# Side-chain replacements in a minibinder against toxin CcdB

## The covered surface

The binder covered a surface of *Novosphingopyxis* toxin CcdB formed by the C-terminal helix, neighbouring strands and adjoining loops, where nonpolar side chains lay among polar and charged ones. All structures and binding outcomes described here were computed rather than measured.

Target sequence: MAQYDLHRSDIDGTLLLNIQSDLMSHLVNRVVIPVQPPGLAPLPAQRLNPSFDILGEAQILVTQFLSTVPVEALGEVVANLAEHHFQISGAVDMLLQGV

Starting binder, a 94-residue design with three helices: SEEEEREVREKIRSRRNFVKKARREIDDPEISESLLEIFIAAMEMFIKDLDKVLERPDVSEETRREARKLRRTLRRGLARAIERLEEKMEERRQ

Predicted starting complex, target first:
Amino acid sequence: MAQYDLHRSDIDGTLLLNIQSDLMSHLVNRVVIPVQPPGLAPLPAQRLNPSFDILGEAQILVTQFLSTVPVEALGEVVANLAEHHFQISGAVDMLLQGV
Amino acid sequence: SEEEEREVREKIRSRRNFVKKARREIDDPEISESLLEIFIAAMEMFIKDLDKVLERPDVSEETRREARKLRRTLRRGLARAIERLEEKMEERRQ
């Protein structure tokens, strides 16, 4: 399990992006942000909700739903989004400042 | 490019403001463990971003100085947030 791994939740099959630092891998919780298709996600705000192509489908980072979950809730890794780290950190920045 | 460097400097300013505000919340005795975990993740992400900025050969020396200064501030904030989380976890066990 690595930072920026995108997991399918074992609970409800939603996609959860792990943003937990690898240095904090001893913790029982992970900080996650859900990724949702455009029809399901709230109307995206420009920098807060970047869009990524994941397995041929557009997916929106729903940064305002950032949360902590037990590591056991995270299932199969379906992608890793490290190449998008500046967009992801920018979204987190906006969430933590702009609200 | 000039546009890219301007964006980097804007992000440095934004994240400097974030860490100043976060330090106050980190020291709040009623802060939740979840918020501490969120701050830890965010500060580590921002430190990694600064490491990447500092690896670029095309960044001005002024921007490098600002990035290094912010990275030190973030490292201190991160260390404090981890310490606070450990304290709250220990309190919960007792």
């Amino acid at each position: 399990m690595a930072q920026y791994d995108l997991h399918r939740s074992d609970i409800d099959g939603t996609l959860l992006l792990n943003i937990q630092s690898d240095l904090m891998s001893h913790l029982v919780n992970r900080v996650v942000i859900p990724v949702q298709p455009p029809g399901l996600a709230p109307l995206p705000a420009q920098r807060l909700n970047p869009s990524f192509d994941i397995l041929g489908e557009a997916q929106i980072l729903v940064t305002q739903f950032l949360s902590t979950v037990p590591v056991e809730a995270l299932g199969e890794v379906v992608a890793n989004l490290a190449e998008h780290h500046f967009q992801i950190s920018g979204a987190v920045d906006m969430l933590l400042q702009g609200v | 490019s000039e546009e890219e460097e301007r964006e980097v400097r804007e992000k440095i300013r934004s994240r400097r403001n974030f860490v100043k505000k976060a330090r106050r919340e980190i020291d709040d005795p009623e802060i939740s463990e979840s918020l501490l975990e969120i701050f830890i993740a965010a500060m580590e992400m921002f430190i990694k971003d600064l490491d990447k900025v500092l690896e670029r050969p095309d960044v001005s020396e002024e921007t490098r100085r600002e990035a290094r200064k912010l990275r030190r501030t973030l490292r201190r904030g991160l260390a404090r947030a981890i310490e606070r989380l450990e304290e709250k976890m220990e309190e919960r066990r007792q």

Binder helix 2 made most of the contacts, with its Met45 resting among target Tyr4, Ile19, Ile88, Ser89 and Val92. Helix 1 met the target's C-terminal helix, and helix 3 covered target Met24 and Leu27. Each variant carried replacements in the binder and was compared with its parent, the best design up to that point, here called the incumbent.

## Contacts with the target helix and strands

Predicted affinity for the Ser14Thr/Ile38Met variant went down, and the starting design remained the incumbent. Ser14 had hydrogen-bonded to target Asp93 and Gln97, whereas threonine only rested against Gln97. At position 38, methionine kept the contact with target Leu66 but exchanged target Val31 for Leu96. Either the missing hydrogen bonds or the altered packing could have been responsible.

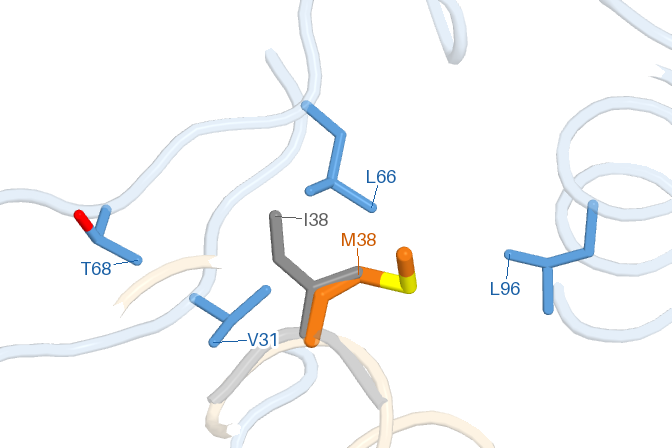
Ile38Met, with the old side chain in gray, the new one in orange, and target Val31, Leu66, Thr68 and Leu96 in blue. Throughout, dashed lines are the polar contacts of just the one model drawn; only those that persist from model to model count as bonds in the text.

Following Lys52Leu, predicted binding was enhanced, and the replacement was carried forward. Lysine had lain against target His85 and Phe86, while leucine touched Phe86 alone. A nonpolar side chain probably suited the aromatic ring better, covering it without drawing a charge away from water.

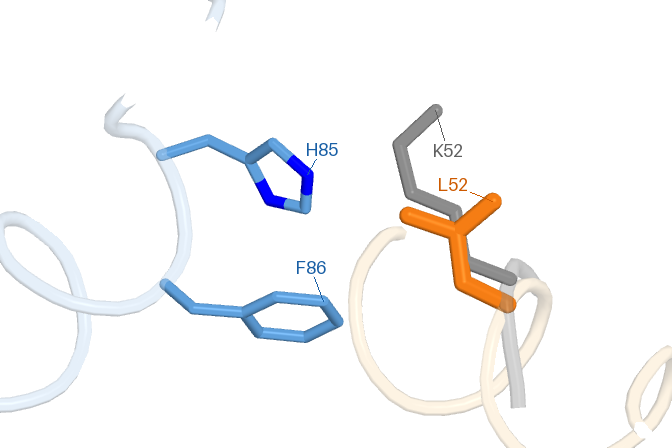
Lys52Leu beside target His85 and Phe86.

With Ser34Glu and Ala41Thr, the target was expected to be held more tightly, and both entered the incumbent. Serine had hydrogen-bonded to target Thr68; the longer glutamate did so too, while also reaching its backbone and packing against it. Threonine added target Ile19 to alanine's contact with target Val31, although binder Ile38 lost touch with Val31. Neither replacement could be credited separately.

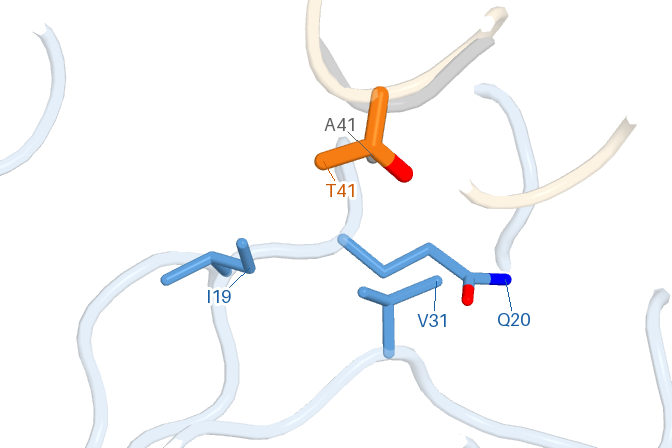
Ala41Thr near target Ile19, Gln20 and Val31.

Predicted affinity rose for the Lys21Arg/Glu37Leu/Gly77Ala variant, which became the incumbent. Lys21 had lacked a stable partner, but arginine hydrogen-bonded to the backbone of target Leu96. Glu37 had touched target Leu27, and leucine extended this to target Gln20 and Val31, plausibly a better match for a largely nonpolar patch. Position 77 stayed off the interface, though alanine generally favors a helix more than glycine does. Binder Leu85 meanwhile parted from target Leu27. The gain could not be apportioned among the replacements.

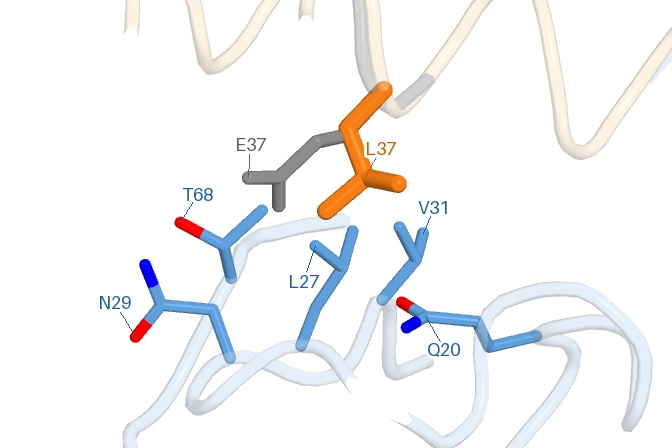
Glu37Leu among target Gln20, Leu27, Asn29, Val31 and Thr68.

Following Val8Ala, Phe18Val and Thr41Ala, modelled binding was essentially unaltered, so the incumbent was kept. Position 8 had no lasting contact in either form. Val18 preserved phenylalanine's contact with target Leu96 and added Gln97, while Ala41 kept target Ile19 but lost Val31. Among other shifts, binder Arg21 moved its hydrogen bond to the backbone of target Val99, Phe39 settled against target Leu96, and Ser14 lost its bond to target Gln97. Gains and losses may have cancelled.

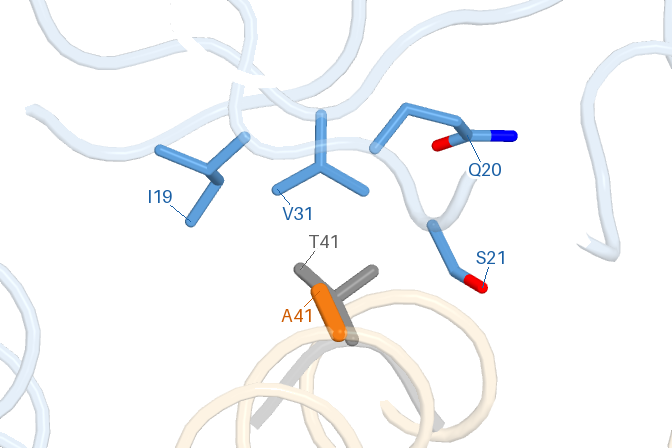
Thr41Ala with target Ile19, Gln20, Ser21 and Val31.

## The rim and its surroundings

With Glu34Tyr in place, the target was predicted to be held more weakly, and glutamate was retained. Tyrosine lay against target Ser67 and Thr68 but lacked glutamate's hydrogen bond to Thr68. The extra packing apparently did not make up for that polar interaction.

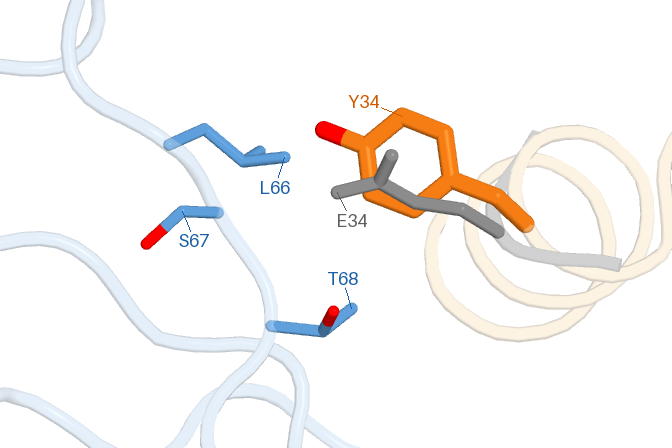
Glu34Tyr beside target Leu66, Ser67 and Thr68.

Computed affinity for the Arg21Ile variant went down, and arginine stayed. The hydrogen bond to the backbone of target Leu96 disappeared, and isoleucine found no lasting contact in its place. This suggested that the position benefited from a long side chain able to donate a hydrogen bond, although lysine had not formed a stable one.

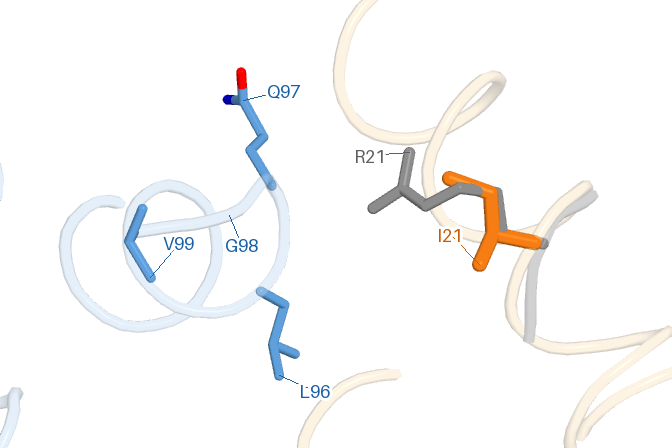
Arg21Ile near target Leu96, Gln97, Gly98 and Val99.

After Glu55Lys, predicted binding was about the same, and the replacement was not carried forward. Neither side chain engaged the target persistently, which probably explained why a charge reversal was tolerated at this site on helix 2.

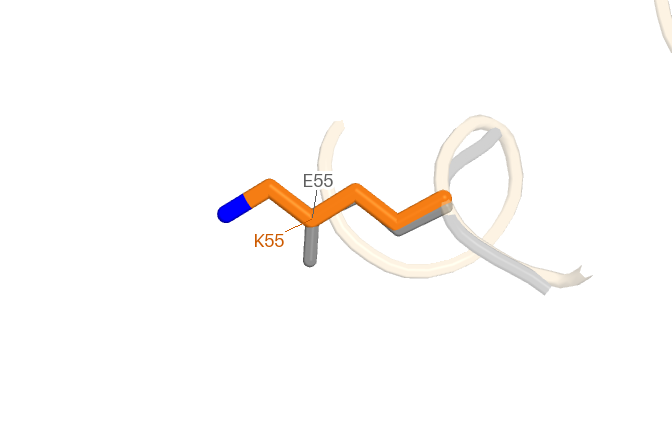
Glu55Lys, with no target residue close enough to be drawn.

## The nonpolar patch around target Leu96 and Val31

Had Phe18Gly been adopted, the target would have been held far more weakly, according to the prediction. Phenylalanine had covered target Leu96, whereas glycine offered no contact, and binder Arg21 also lost its bond to the Leu96 backbone. Removing the side chain probably left a gap in the nonpolar interface, and glycine may also have loosened helix 1.

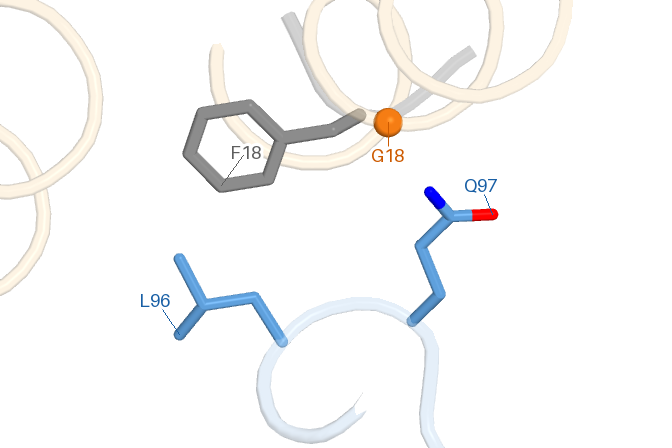
Phe18Gly beside target Leu96 and Gln97.

Predicted affinity fell sharply for the Ala42Val variant, which was discarded. Alanine had only grazed target Val92 and Leu96, and valine pressed against both. Although some contacts appeared elsewhere, binder Met45 lost target Tyr4 and Ile88, and Glu34 lost its hydrogen bond to target Thr68. The branched side chain seemed too bulky for the space, disturbing the fit along helix 2.

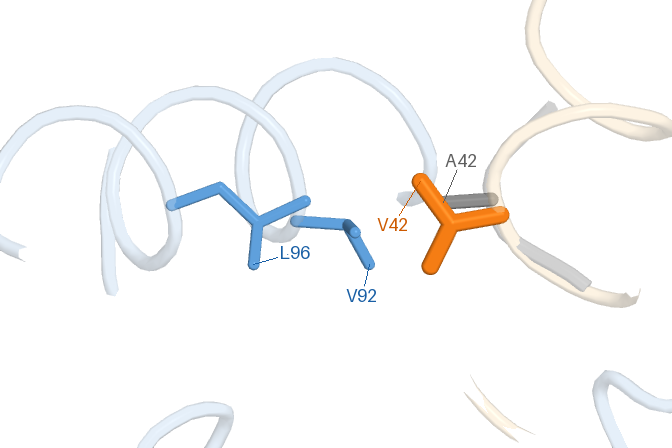
Ala42Val with target Val92 and Leu96.

Following Phe39Leu, modelled binding was reduced, and the incumbent stood. Phenylalanine had made glancing contact with target Leu96, and leucine made none that lasted. So small a difference did not readily explain the result; the ring may have supported the binder's own packing.

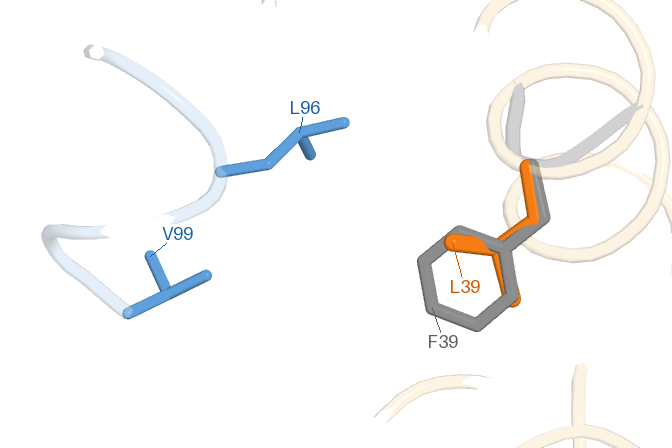
Phe39Leu near target Leu96 and Val99.

With Phe18Val, Ile31Val and Thr41Ala together, a weaker hold on the target was predicted, and none was kept. Val18 still touched target Leu96, and binder position 31, in a loop, remained off the interface. Ala41 retained target Ile19 but not Val31. In addition, binder Leu37 lost target Gln20 and Val31, and Met45 lost target Ile88. Sparser packing may have caused the decline, but no single replacement could be blamed.

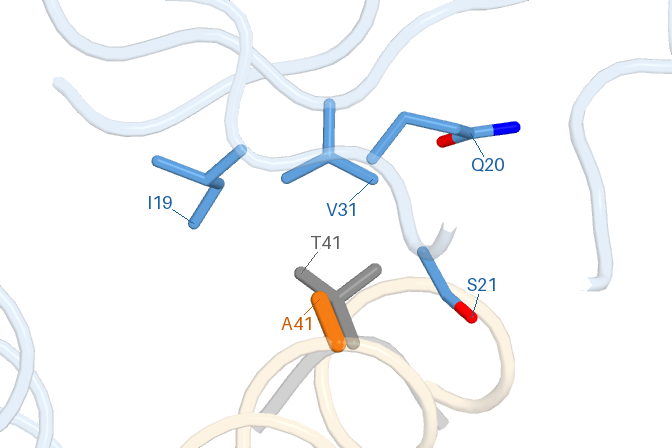
Thr41Ala near target Ile19, Gln20, Ser21 and Val31.

Predicted affinity for the Lys11Met/Thr41Ala variant stayed about the same, leaving the incumbent in place. Position 11 traded a marginal contact with target Asp93 for an equally faint one with Phe86, and binder Leu37 shifted from target Leu27 to Asn29. Here alanine reached both target Ile19 and Val31, as threonine had, suggesting that the hydroxyl at position 41 was dispensable.

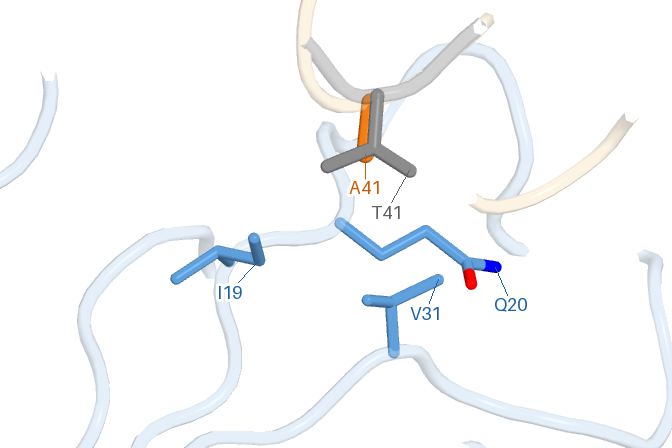
Thr41Ala beside target Ile19, Gln20 and Val31.

## From the target strands to Asp93 and Phe86

Following Arg15Tyr, Ile38Met and Arg56Ile, computed binding was reduced, and the variant was set aside. The salt bridge from Arg15 to target Asp93 gave way to a tyrosine that leaned on Asp93 and hydrogen-bonded to target Ser89. Met38 kept target Leu66 but lost Val31, and loop position 56 had no stable contact before or after. Binder Glu34 also lost its bond to target Thr68. The missing salt bridge was a plausible cause, though it was not tested alone here.

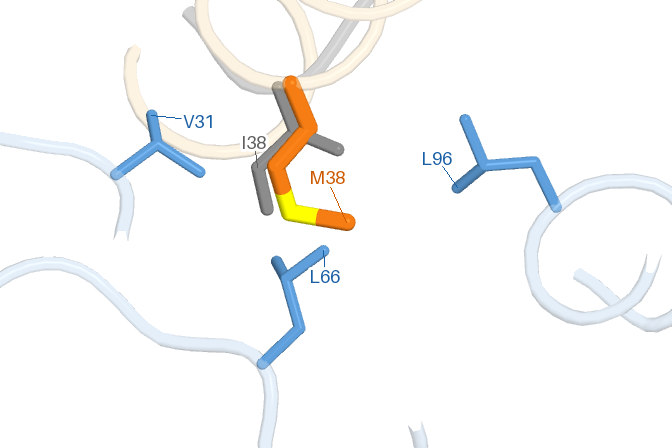
Ile38Met with target Val31, Leu66 and Leu96.

With Leu37His and Ala42Glu, the target was expected to be held far more weakly, and both were rejected. The variant could not be placed reliably on the target, so its contacts were unknown. In the incumbent, Leu37 had covered target Gln20, Leu27 and Val31, and Ala42 had brushed target Val92 and Leu96. Polar groups at these mostly nonpolar sites, including a charge where even valine had seemed too large, were probably hard to accommodate.

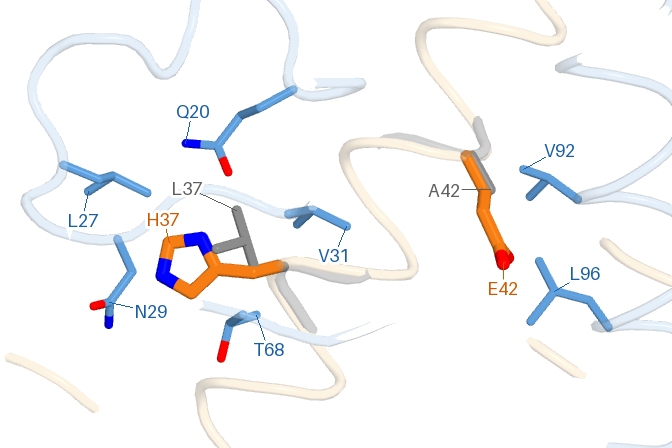
Leu37His and Ala42Glu laid onto the earlier design's pose, with target residues including Leu27, Val31, Val92 and Leu96.

Modelled affinity went down for the Arg21Gln/Glu34Asp variant, which was not retained. Glutamine lacked arginine's hydrogen bond to the backbone of target Leu96, whereas aspartate preserved both the bond and the packing with target Thr68. As with Arg21Ile, the loss at position 21 offered a likely explanation, but a cost from shortening the acid could not be excluded.

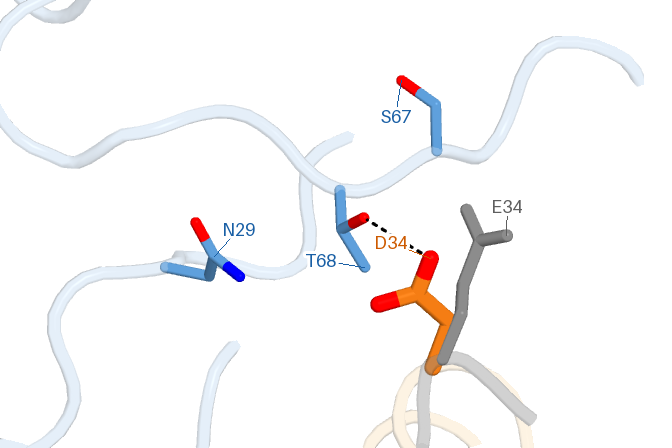
Glu34Asp near target Asn29, Ser67 and Thr68.

After Ser14Lys and Asp49Val, predicted binding was greatly reduced, and the incumbent was unchanged. Lysine rested against target Gln97 without serine's hydrogen bonds to Asp93 and Gln97. Valine kept aspartate's contact with target Phe86 but could not bond to Ser89. Losing polar interactions at separate points along the target helix probably drove the decline, though each replacement's share was unresolved.

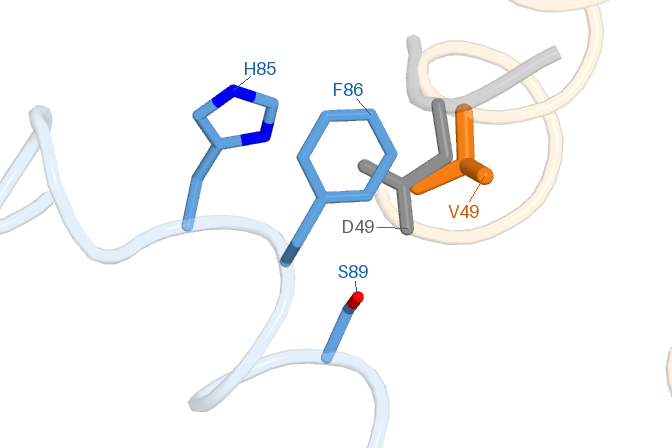
Asp49Val beside target His85, Phe86 and Ser89.

With Arg15Asp, a far weaker hold on the target was predicted, and arginine was kept. The salt bridge to target Asp93 was replaced by a close approach between negative charges. Turning attraction into repulsion was the likely cause.

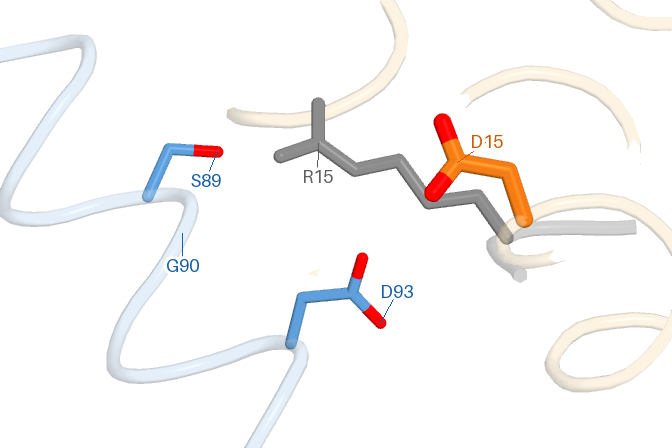
Arg15Asp with target Ser89, Gly90 and Asp93.

Predicted affinity stayed roughly level for the Leu52Met/Arg56Val variant, which was not adopted. Methionine added target His85 to leucine's contact with Phe86, and position 56 remained off the interface. Binder Lys48 and Asp49 also came against target His85, while Phe46 lost target Ser89 and Ile82 lost target Met24. Either nonpolar side chain appeared adequate at position 52.

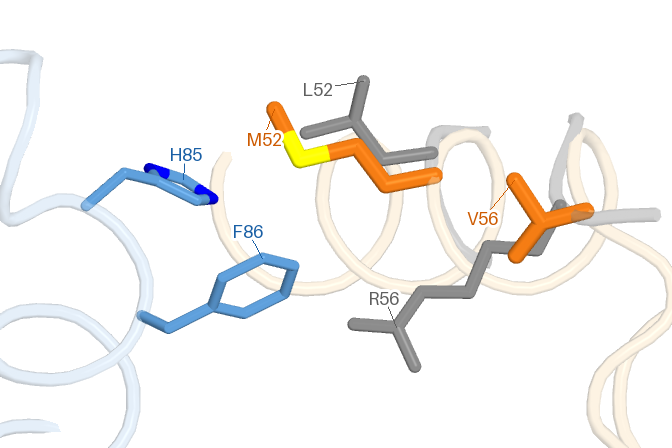
Leu52Met and Arg56Val, with target His85 and Phe86.

## The interface as a whole

The best design overall combined Lys21Arg, Ser34Glu, Glu37Leu, Ala41Thr, Lys52Leu and Gly77Ala. Its predicted binding was far stronger than that of the starting design, and its interface was modelled with confidence.

Final sequence: SEEEEREVREKIRSRRNFVKRARREIDDPEISEELLLIFITAMEMFIKDLDLVLERPDVSEETRREARKLRRTLRRALARAIERLEEKMEERRQ

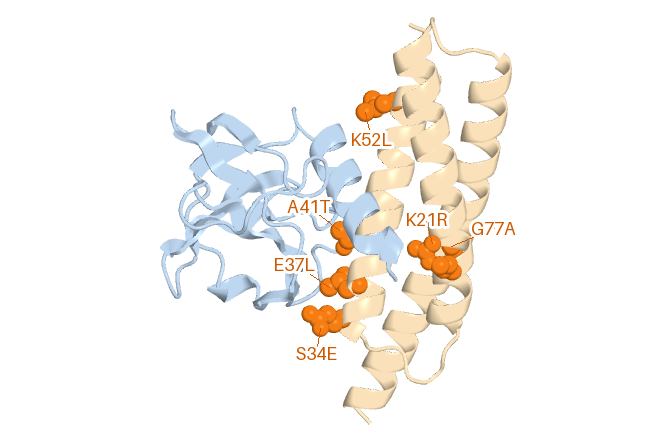
The final complex, with the target in pale blue, the binder in pale orange, and side chains that differ from the start as orange spheres.

The predictions favored a closely fitted nonpolar centre: binder Phe18 on target Leu96, Leu37 on target Leu27 and Val31, and Ile38 on target Val31 and Leu66. Binder Met45 bridged the target's helix and adjoining structure, although it was never varied. Position 42 favored the small alanine, position 39 phenylalanine over leucine, and position 52 leucine or methionine against target Phe86. Position 41 appeared to accept threonine or alanine.

Around this centre, the predictions favored matched polar partners: binder Arg15 opposite target Asp93, Arg21 reaching the backbone of target Leu96, and Glu34 bonded to target Thr68. Evidence from combined replacements also supported keeping binder Ser14 for target Asp93 and Gln97, and binder Asp49 for target Ser89. The changes to avoid were a negative charge at position 15, glycine at 18, added bulk at 42, and the exchange of these hydrogen bonds for packing alone.